The target is a YCII-related domain-containing protein from Tremellomycetes fungi, and the sequence used may be just one domain of it. The binder is an antibody Fv.

Target sequence: MPRFLCYCPDYPDSLEKRFSVRPQHLVAAKADLDSGVQSAQPPLCVHGVPFLPRIGTKQRDAVLPEGTPNIAGSFMIYRFDSIEECWARLKADVYWTAGVWDKERMEVEELIG

Starting design: VH: QVQLQHSGGGLEQPGGSLRISCAASGFSVSYYAMSWVRQAPGKGLQWVSTISYDGSSTHYADSVRGRFTVSRDTSKNMVYLQMNSLRVEDTALYYCVKQNFYLDFWGQGTLVTVSS VL: DIQMTQSPATLSVSPGETVTLSCRASQSVHNYFAWYRHKAGQAPMILVSGTFGRVSGAPARFSGSGYGTEFTLTITSLQSEDFAVYYCLQYLKYPTTFGQGTKVEVK

Computed backbone of the complex, before any changes:
């Protein structure tokens, strides 16, 4: 089953919205990370983490409320039979439907291996 | 529906202890910062304490630091405020508050009275 | 600690008037501030956030503005439920701090 790199940057000023819908996102993400355990198969999600704004950008140096993580988007590695199925999963995510991920900057690439 | 149900308020003597509780429904306390805010009779709102969204840190107003402890039980979806070494000036209506950046949703409050 | 100072302390007005309440922070909180209405016998209600504007569920007659140290809440066409105490809040730094309150009362 092919693996896909998923680069899902957030819209500017989306942190509150991200945290408001994060419980729904995390339920789905955990299901993808835990998929295949019952069937002794590899999980759909190989890896998933939020990422920092790039060093040298205004967002990296933004003043945020104390204790707020500075998140610029999501990174995942998914297993699907096709890139179309991978995009279908991303478009079903609450971060897509609620407008957290910047649909115009998302990228999906098939990985070697 | 988001709801915050208070319990555990009452009367104590100075130097005593009390634990107040907040039961959350409609969201999980494991995903949000949870705060306590109080209002003494005839006074304004005063922030008391916050437990961070991931439970990794706690924060306290100077007037309660070292005497009060905020905690949570994510399996029961509960937030607690353990109040030790109580003083008359701790007399207030105590609100449990869900926090998403700002203080987003408030419970009805529970009254704590400290008098001899 | 960041002090939040509200003015006026009390405002006596008639229903249907438009009013503006002020809040000043002792140091910049950028746009990390909020306004609350507190009616007697009820929990405080969030009205406006500096980062997100009027909060969902808050009446359209409430609007806020400000950045840095000076903030305002405008209430157009006061309704009976608006005779209450209003608090500003900064949430940039711990300790999180409220202003002392502005009481809006019927003239």
């Amino acid at each position: 089953m092919p693996r896909f790199l998923c680069y899902c940057p957030d819209y500017p000023d989306s942190l509150e919205k991200r945290f408001s819908v994060r419980p729904q996102h995390l339920v789905a993400a955990k299901a993808d990370l835990d998929s295949g355990v019952q069937s002794a198969q590899p999980p759909l999600c190989v890896h998933g983490v939020p990422f920092l704004p790039r060093i040298g950008t205004k967002q990296r140096d933004a003043v945020l409320p104390e204790g707020t993580p500075n998140i610029a988007g999501s990174f995942m590695i998914y297993r699907f039979d096709s890139i179309e199925e991978c995009w279908a999963r991303l478009k079903a995510d609450v971060y897509w439907t609620a407008g957290v991920w910047d649909k115009e900057r998302m990228e999906v690439e098939e990985l070697i291996g | 529906q988001v709801q915050l149900q208070h319990s555990g308020g009452g009367l104590e003597q100075p130097g005593g202890s009390l634990r107040i509780s907040c039961a959350a429904s409609g969201f999980s306390v494991s995903y949000y910062a949870m705060s306590w805010v109080r209002q003494a009779p005839g006074k304004g709102l005063q922030w008391v304490s916050t437990i961070s969204y991931d439970g990794s840190s706690t924060h306290y107003a100077d007037s309660v630091r070292g005497r009060f402890t905020v905690s949570r039980d994510t399996s029961k979806n509960m937030v607690y405020l353990q109040m030790n070494s109580l003083r008359v000036e701790d007399t207030a209506l105590y609100y449990c508050v869900k926090q998403n950046f700002y203080l987003d949703f408030w419970g009805q409050g529970t009254l704590v009275t400290v008098s001899s | 600690d960041i002090q939040m100072t509200q003015s006026p302390a009390t405002l006596s007005v008639s229903p249907g008037e438009t009013v503006t309440l002020s809040c000043r922070a002792s140091q910049s909180v950028h746009n990390y501030f909020a306004w609350y209405r507190h009616k007697a016998g009820q929990a405080p209600m969030i009205l406006v956030s500096g980062t997100f504007g009027r909060v969902s569920g808050a009446p359209a007659r409430f609007s806020g503005s400000g950045y840095g140290t000076e903030f305002t809440l405008t209430i157009t066409s006061l309704q009976s439920e608006d005779f209450a105490v209003y608090y500003c809040l900064q949430y940039l730094k711990y300790p999180t701090t409220f202003g002392q309150g502005t009481k809006v009362e019927v003239k």

The site has a helical part, running from E16 through F19, R22 and P23 to K30, and a loop from V63 to T68. Binder residues carry H: for the heavy chain or L: for the light chain, and target residues have no prefix. Numbering is sequential along each chain and follows no antibody scheme. All structures and outcomes here come from computer prediction, and none has been confirmed by experiment.

## Mutant 1

With N to L at position H:100 and L to P at position L:92, the design is predicted to bind far worse. H:N100 hydrogen bonds to the backbone of E16, and L:L92 forms a backbone-to-backbone hydrogen bond with E66. Leucine has no polar side chain and proline has no amide hydrogen, so either could be responsible. The mutant cannot be placed reliably on the target.

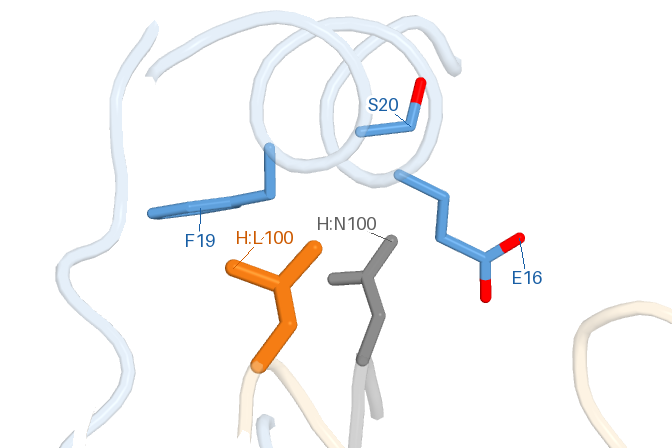
N to L at position H:100 near E16, F19 and S20, with the old side chain gray, the new one orange and target residues blue. The close-ups each come from a single predicted structure, whose polar contacts are dashed; the text goes by what most predictions agree on, which may be fewer bonds.

## Mutant 2

Y to R at position H:32, with K to R at position L:93, is computed to be strongly unfavorable. H:Y32 rests against P23 and hydrogen bonds to the backbone of F19 and S20, whereas L:K93 only grazes E66. The mutant's binding mode is uncertain, but the lost tyrosine is the likelier cause.

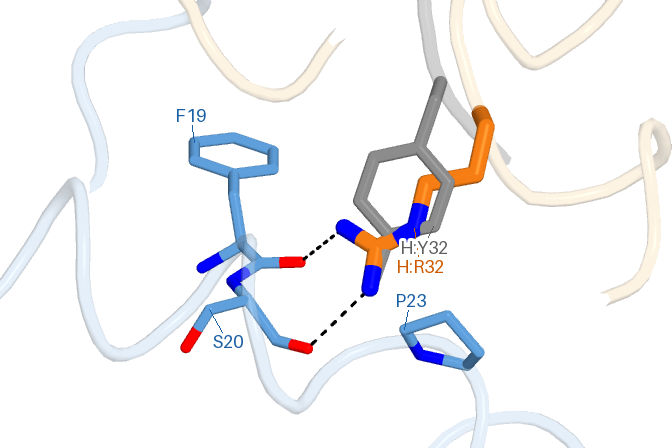
Y to R at position H:32, beside F19, S20 and P23.

## Mutant 3

F to L at position H:101 and F to E at position L:52 leave computed binding about level. The leucine keeps E16 and F19 but gives up L15 and T68, and H:Y53 slips off F19. L:E52 brings a like charge close to E16. The contacts look poorer, so they do not explain the unchanged outcome. The starting design stays.

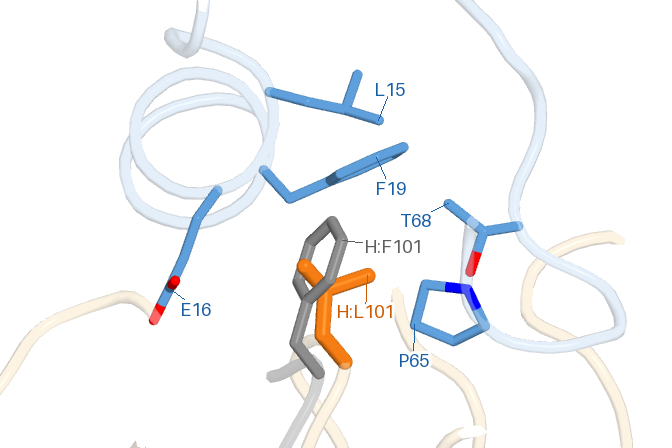
F to L at position H:101, among L15, E16, F19, P65 and T68.

## Mutant 4

Y to F at position H:53 plus Y to G at position L:91 makes little predicted difference. The H:53 ring keeps P69 and trades F19 for R22, while glycine leaves only a faint contact with P65. Neither the H:Y53 hydroxyl nor the L:Y91 ring seems essential. Neither substitution is kept.

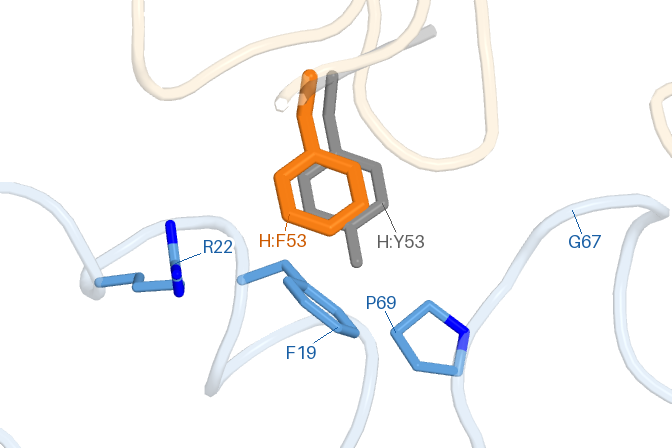
Y to F at position H:53, with F19, R22, G67 and P69.

## Mutant 5

After Y to F at both positions H:102 and L:32, computed binding goes down. Each substitution removes a hydrogen-bonding hydroxyl: H:Y102 bonds to E16, and L:Y32 to the backbone of V63. No dependable structure of the complex emerges, which suggests that at least one hydroxyl matters.

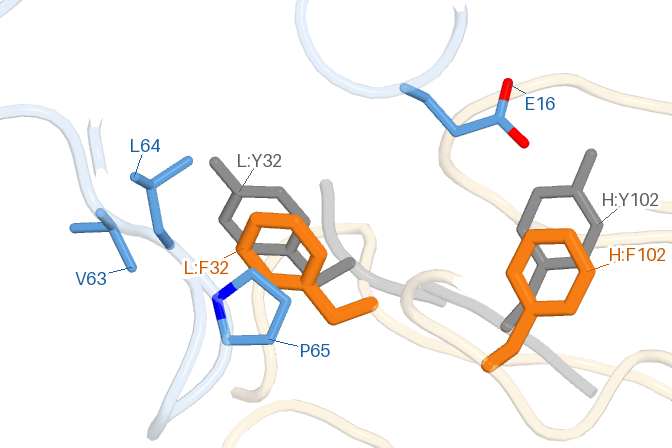
Y to F at positions L:32 and H:102, near E16, V63, L64 and P65.

## Mutant 6

Y to E at position H:53, together with N to K at position L:31, is predicted to bind better. H:E53 exchanges ring contacts with F19 and P69 for a salt bridge to R22. L:K31 forms a salt bridge to E16, where asparagine had no lasting contact. Matching the helix's charges plausibly outweighs two losses elsewhere, the H:Y32 bond to S20 and the H:F101 contact with L15. This becomes the best design so far.

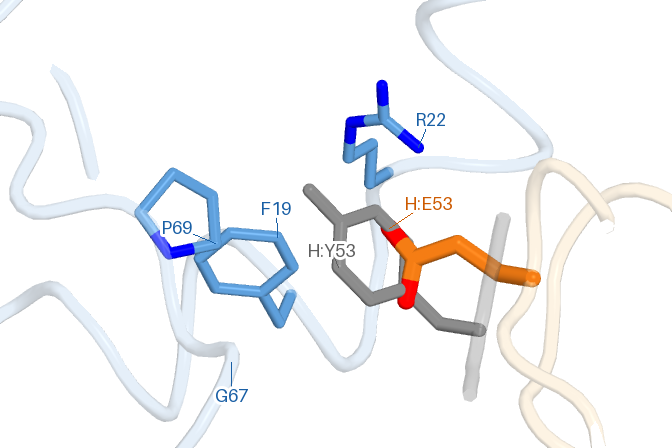
Y to E at position H:53, facing F19, R22, G67 and P69.

## Mutant 7

Y to G at position L:32 and L to I at position L:92 are expected to hurt greatly. Glycine removes both the bond to V63 and a ring that lies along V63, L64 and P65. Isoleucine could in principle keep the backbone bond to E66, so suspicion falls on the glycine, though the complex is too uncertain to tell.

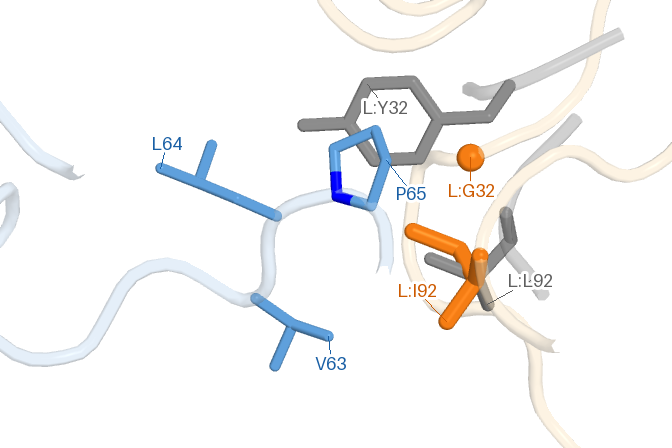
L to I at position L:92 and Y to G at position L:32, beside V63, L64 and P65.

## Mutant 8

Computed binding holds steady with F to L at position L:52 and K to R at position L:93. The leucine loses touch with E16, while the arginine hydrogen bonds to the backbone of L64 and H:Y31 reaches V27. These changes may cancel, and neither substitution is kept. That L:R93 is tolerated here points further toward H:R32 as the problem in mutant 2.

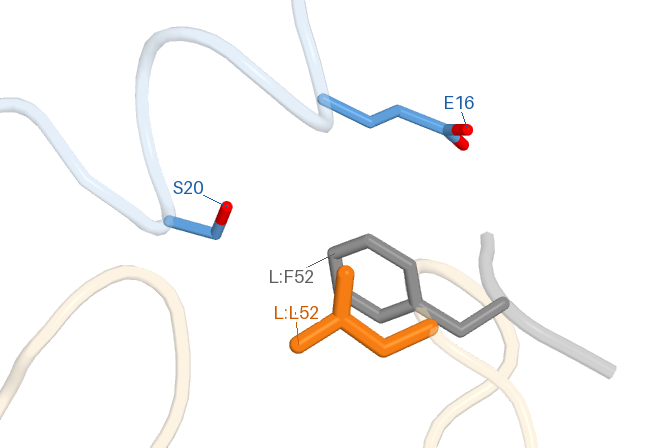
F to L at position L:52, near E16 and S20.

## Mutant 9

F to N at position H:101 with K to Y at position L:31 is predicted to bind much worse. A small polar group replaces the ring that touches F19 and P65, and the charge paired with E16 disappears. Both losses could contribute, and the prediction settles on no clear arrangement.

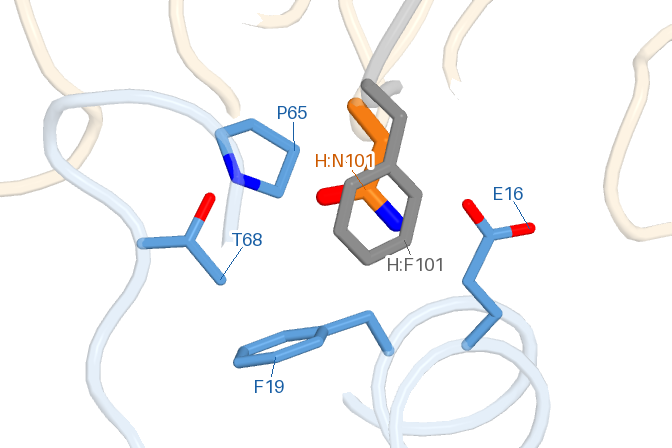
F to N at position H:101, with E16, F19, P65 and T68.

## Mutant 10

N to D at position H:100 and Y to G at position L:32 send computed binding sharply down. H:N100 only brushes F19 in the best design so far, but aspartate adds negative charge in the vicinity of E16. Glycine again strips away the ring lying on the loop. Once more, no trustworthy complex is obtained.

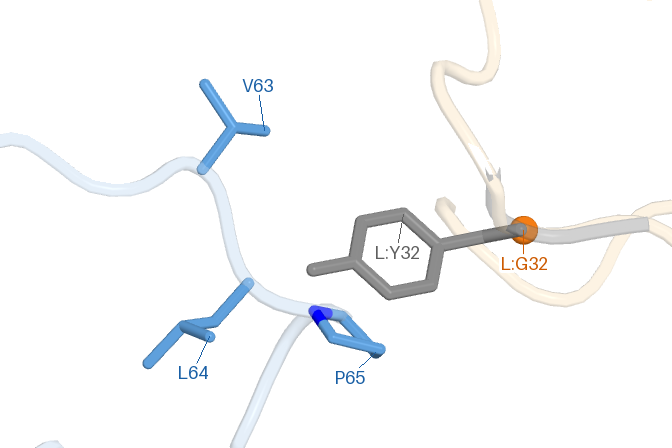
Y to G at position L:32, laid onto the earlier design's pose beside V63, L64 and P65.

## Mutant 11

The pair Y to W at position H:31 and Y to D at position L:94 is computed to be highly unfavorable. The tryptophan touches P23 where tyrosine touched L26. L:D94 keeps the backbone hydrogen bond with E66 but puts a negative charge next to it. Repulsion is a reasonable explanation, although the bulkier H:31 ring may share the blame.

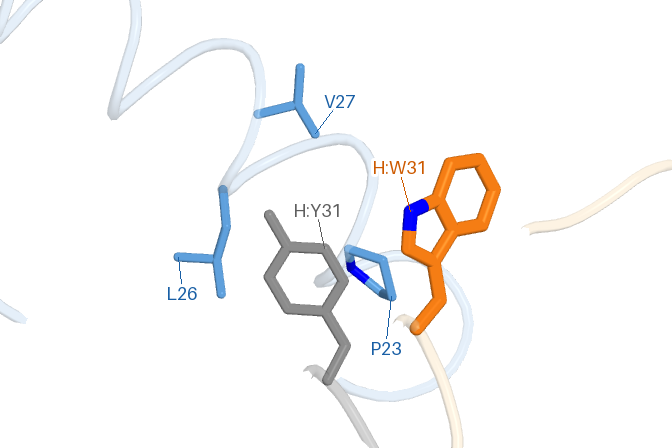
Y to W at position H:31, near P23, L26 and V27.

## Mutant 12

Y to A at position H:31 and F to L at position H:101 are expected to help. The alanine sits against P23 instead of L26, and the leucine keeps F19 while releasing P65. H:N100 gains a hydrogen bond to the backbone of F19, so the smaller side chains may let the heavy chain settle more closely on the helix. Both are carried forward in the new best design so far.

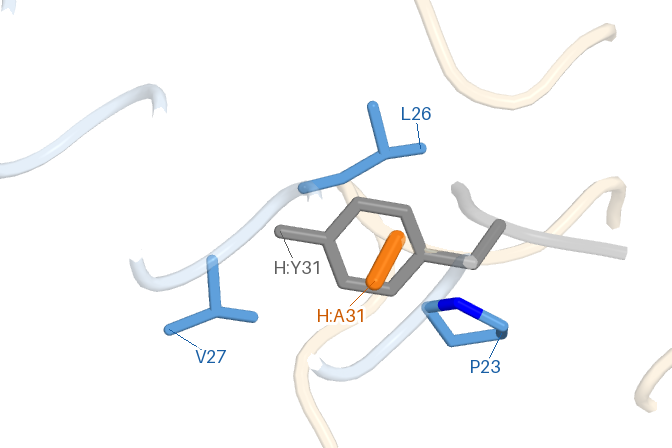
Y to A at position H:31, near P23, L26 and V27.

## Mutant 13

With F to I at position L:52 and K to N at position L:93, the design is predicted to bind worse. Isoleucine keeps E16 but loses S20, and L:93 still only skims E66. H:Y32 regains S20, and H:N100 moves its backbone partner from F19 to E16. The salt bridge from L:K31 to E16 breaks, which may be the decisive cost.

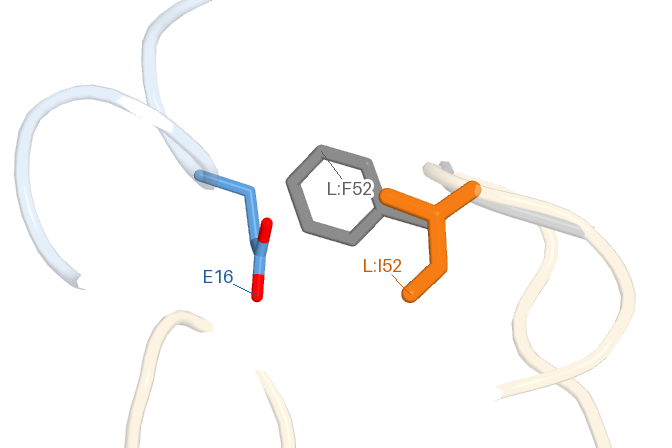
F to I at position L:52 beside E16, with the old binder laid onto the new pose.

## Mutant 14

Computed binding falls steeply with H to R at position L:30 and Y to P at position L:94. L:H30 touches V63 and L:Y94 holds E66, but neither replacement keeps a stable contact, and the antibody sits differently on the target. Proline cannot donate a backbone hydrogen bond, which may help to release the loop.

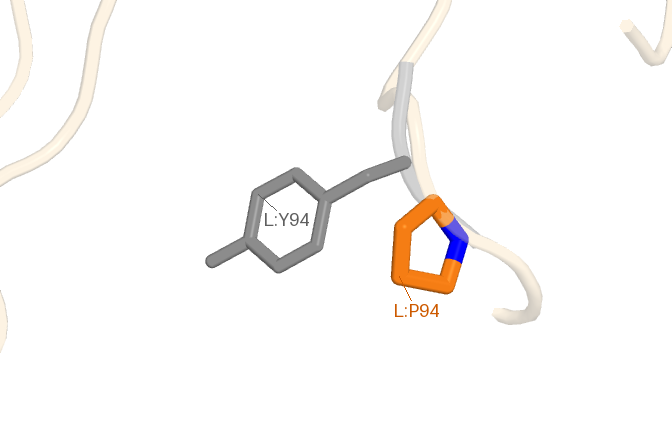
Y to P at position L:94, with the old binder laid onto the new pose and no target residue close enough to draw.

## Mutant 15

L to Y at position H:101 plus Y to S at position L:32 is expected to hurt badly. H:Y101 leaves F19 for L15, P65 and T68, while L:S32 loses the V63 bond and hardly reaches P65. The antibody shifts, with H:A31 trading P23 for a backbone bond to R22. A hydroxyl on so short a side chain apparently cannot stand in for tyrosine.

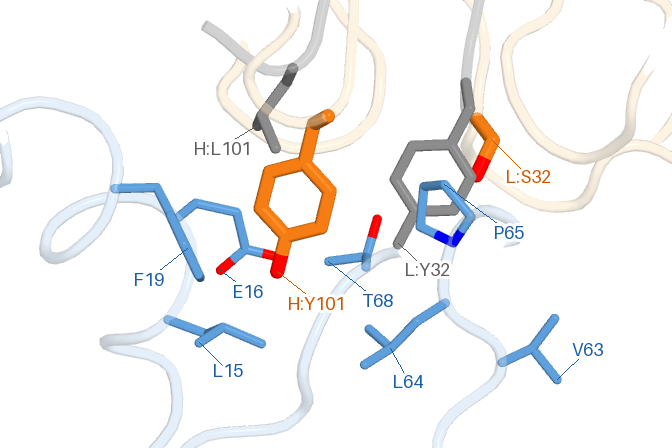
L to Y at position H:101 and Y to S at position L:32, with L15, E16, F19, V63, L64, P65 and T68.

## Mutant 16

Y to H at position H:32 and Y to I at position L:32 are predicted to bind far worse together. The first shrinks the ring against P23, and the second offers the loop hydrophobic bulk without a bond to V63. With the mutant's placement unresolved, their effects cannot be separated.

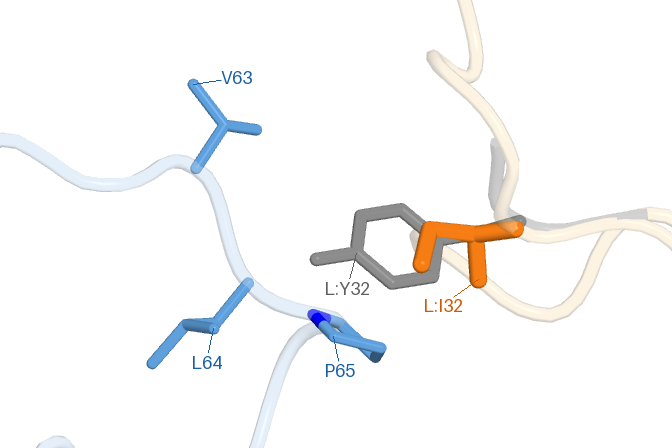
Y to I at position L:32, laid onto the earlier design's pose beside V63, L64 and P65.

## Mutant 17

A to N at position H:31 with K to N at position L:31 is computed to be very unfavorable. H:N31 gives up P23 for L26 and a backbone hydrogen bond with R22. L:N31, the starting residue, makes only a glancing contact with E16. As in mutants 9 and 13, the drop accompanies loss of that salt bridge.

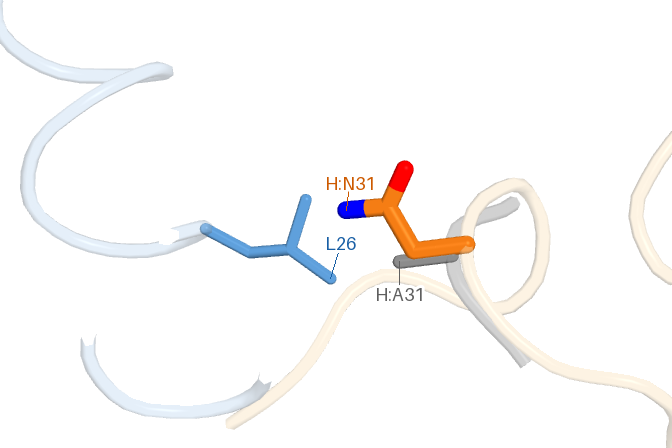
A to N at position H:31 near L26, with the old binder laid onto the new pose.

## Mutant 18

L to P at position H:103 and V to A at position L:55 make computed binding go up. Neither position has a persistent target contact before or after. L:F52 moves from E16 to F19, so the effect may be indirect, perhaps through the shape of CDR-H3 and CDR-L2, but the contacts do not establish a cause. Both substitutions are kept.

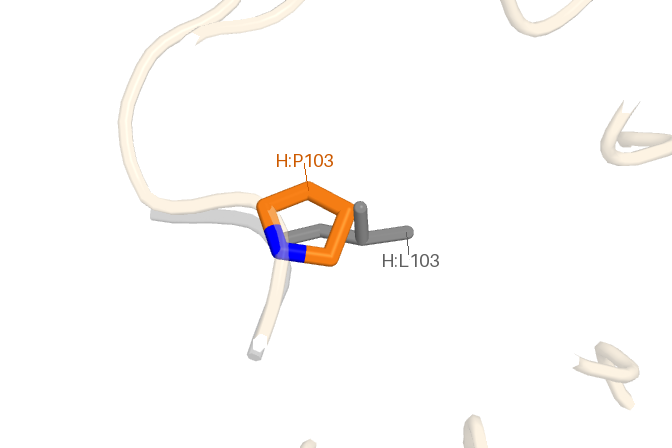
L to P at position H:103, with no target residue close enough to draw.

## The final design

Mutant 18 is the best overall. It carries H:A31, H:E53, H:L101, H:P103, L:K31 and L:A55, has a confidently modelled interface, and is predicted to bind far better than the starting design.

Final design: VH: QVQLQHSGGGLEQPGGSLRISCAASGFSVSAYAMSWVRQAPGKGLQWVSTISEDGSSTHYADSVRGRFTVSRDTSKNMVYLQMNSLRVEDTALYYCVKQNLYPDFWGQGTLVTVSS VL: DIQMTQSPATLSVSPGETVTLSCRASQSVHKYFAWYRHKAGQAPMILVSGTFGRASGAPARFSGSGYGTEFTLTITSLQSEDFAVYYCLQYLKYPTTFGQGTKVEVK

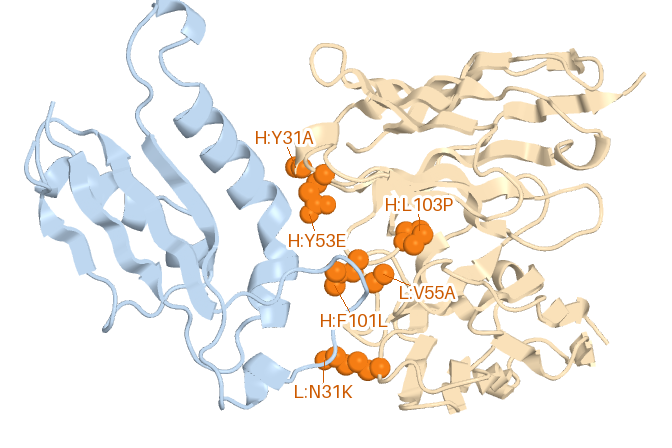
The whole final complex, with the target pale blue, the binder pale orange and side chains that differ from the start as orange spheres.

## What this target wants

Because substitutions come in pairs, the preferences at single positions are inferences. On the helix, the predictions favor complementary charges: lysine at L:31 for E16 and glutamate at H:53 for R22. Between them, F19 takes hydrophobic contact from H:L101 and L:F52 and a backbone hydrogen bond from H:N100. P23 suits a small residue at H:31 beside the ring of H:Y32.

On the loop, the predictions favor tyrosine at L:32, which both covers V63 to P65 and bonds to the backbone. Every mutant that replaces it loses computed binding. L:92 and L:94 should keep their backbone hydrogen bonds with E66, while the L:Y91 ring appears more dispensable.

The predictions argue against proline at L:92 or L:94, an acidic side chain next to E66, a polar residue at H:101, loss of the positive charge at L:31, and replacement of either H:Y32 or L:Y32.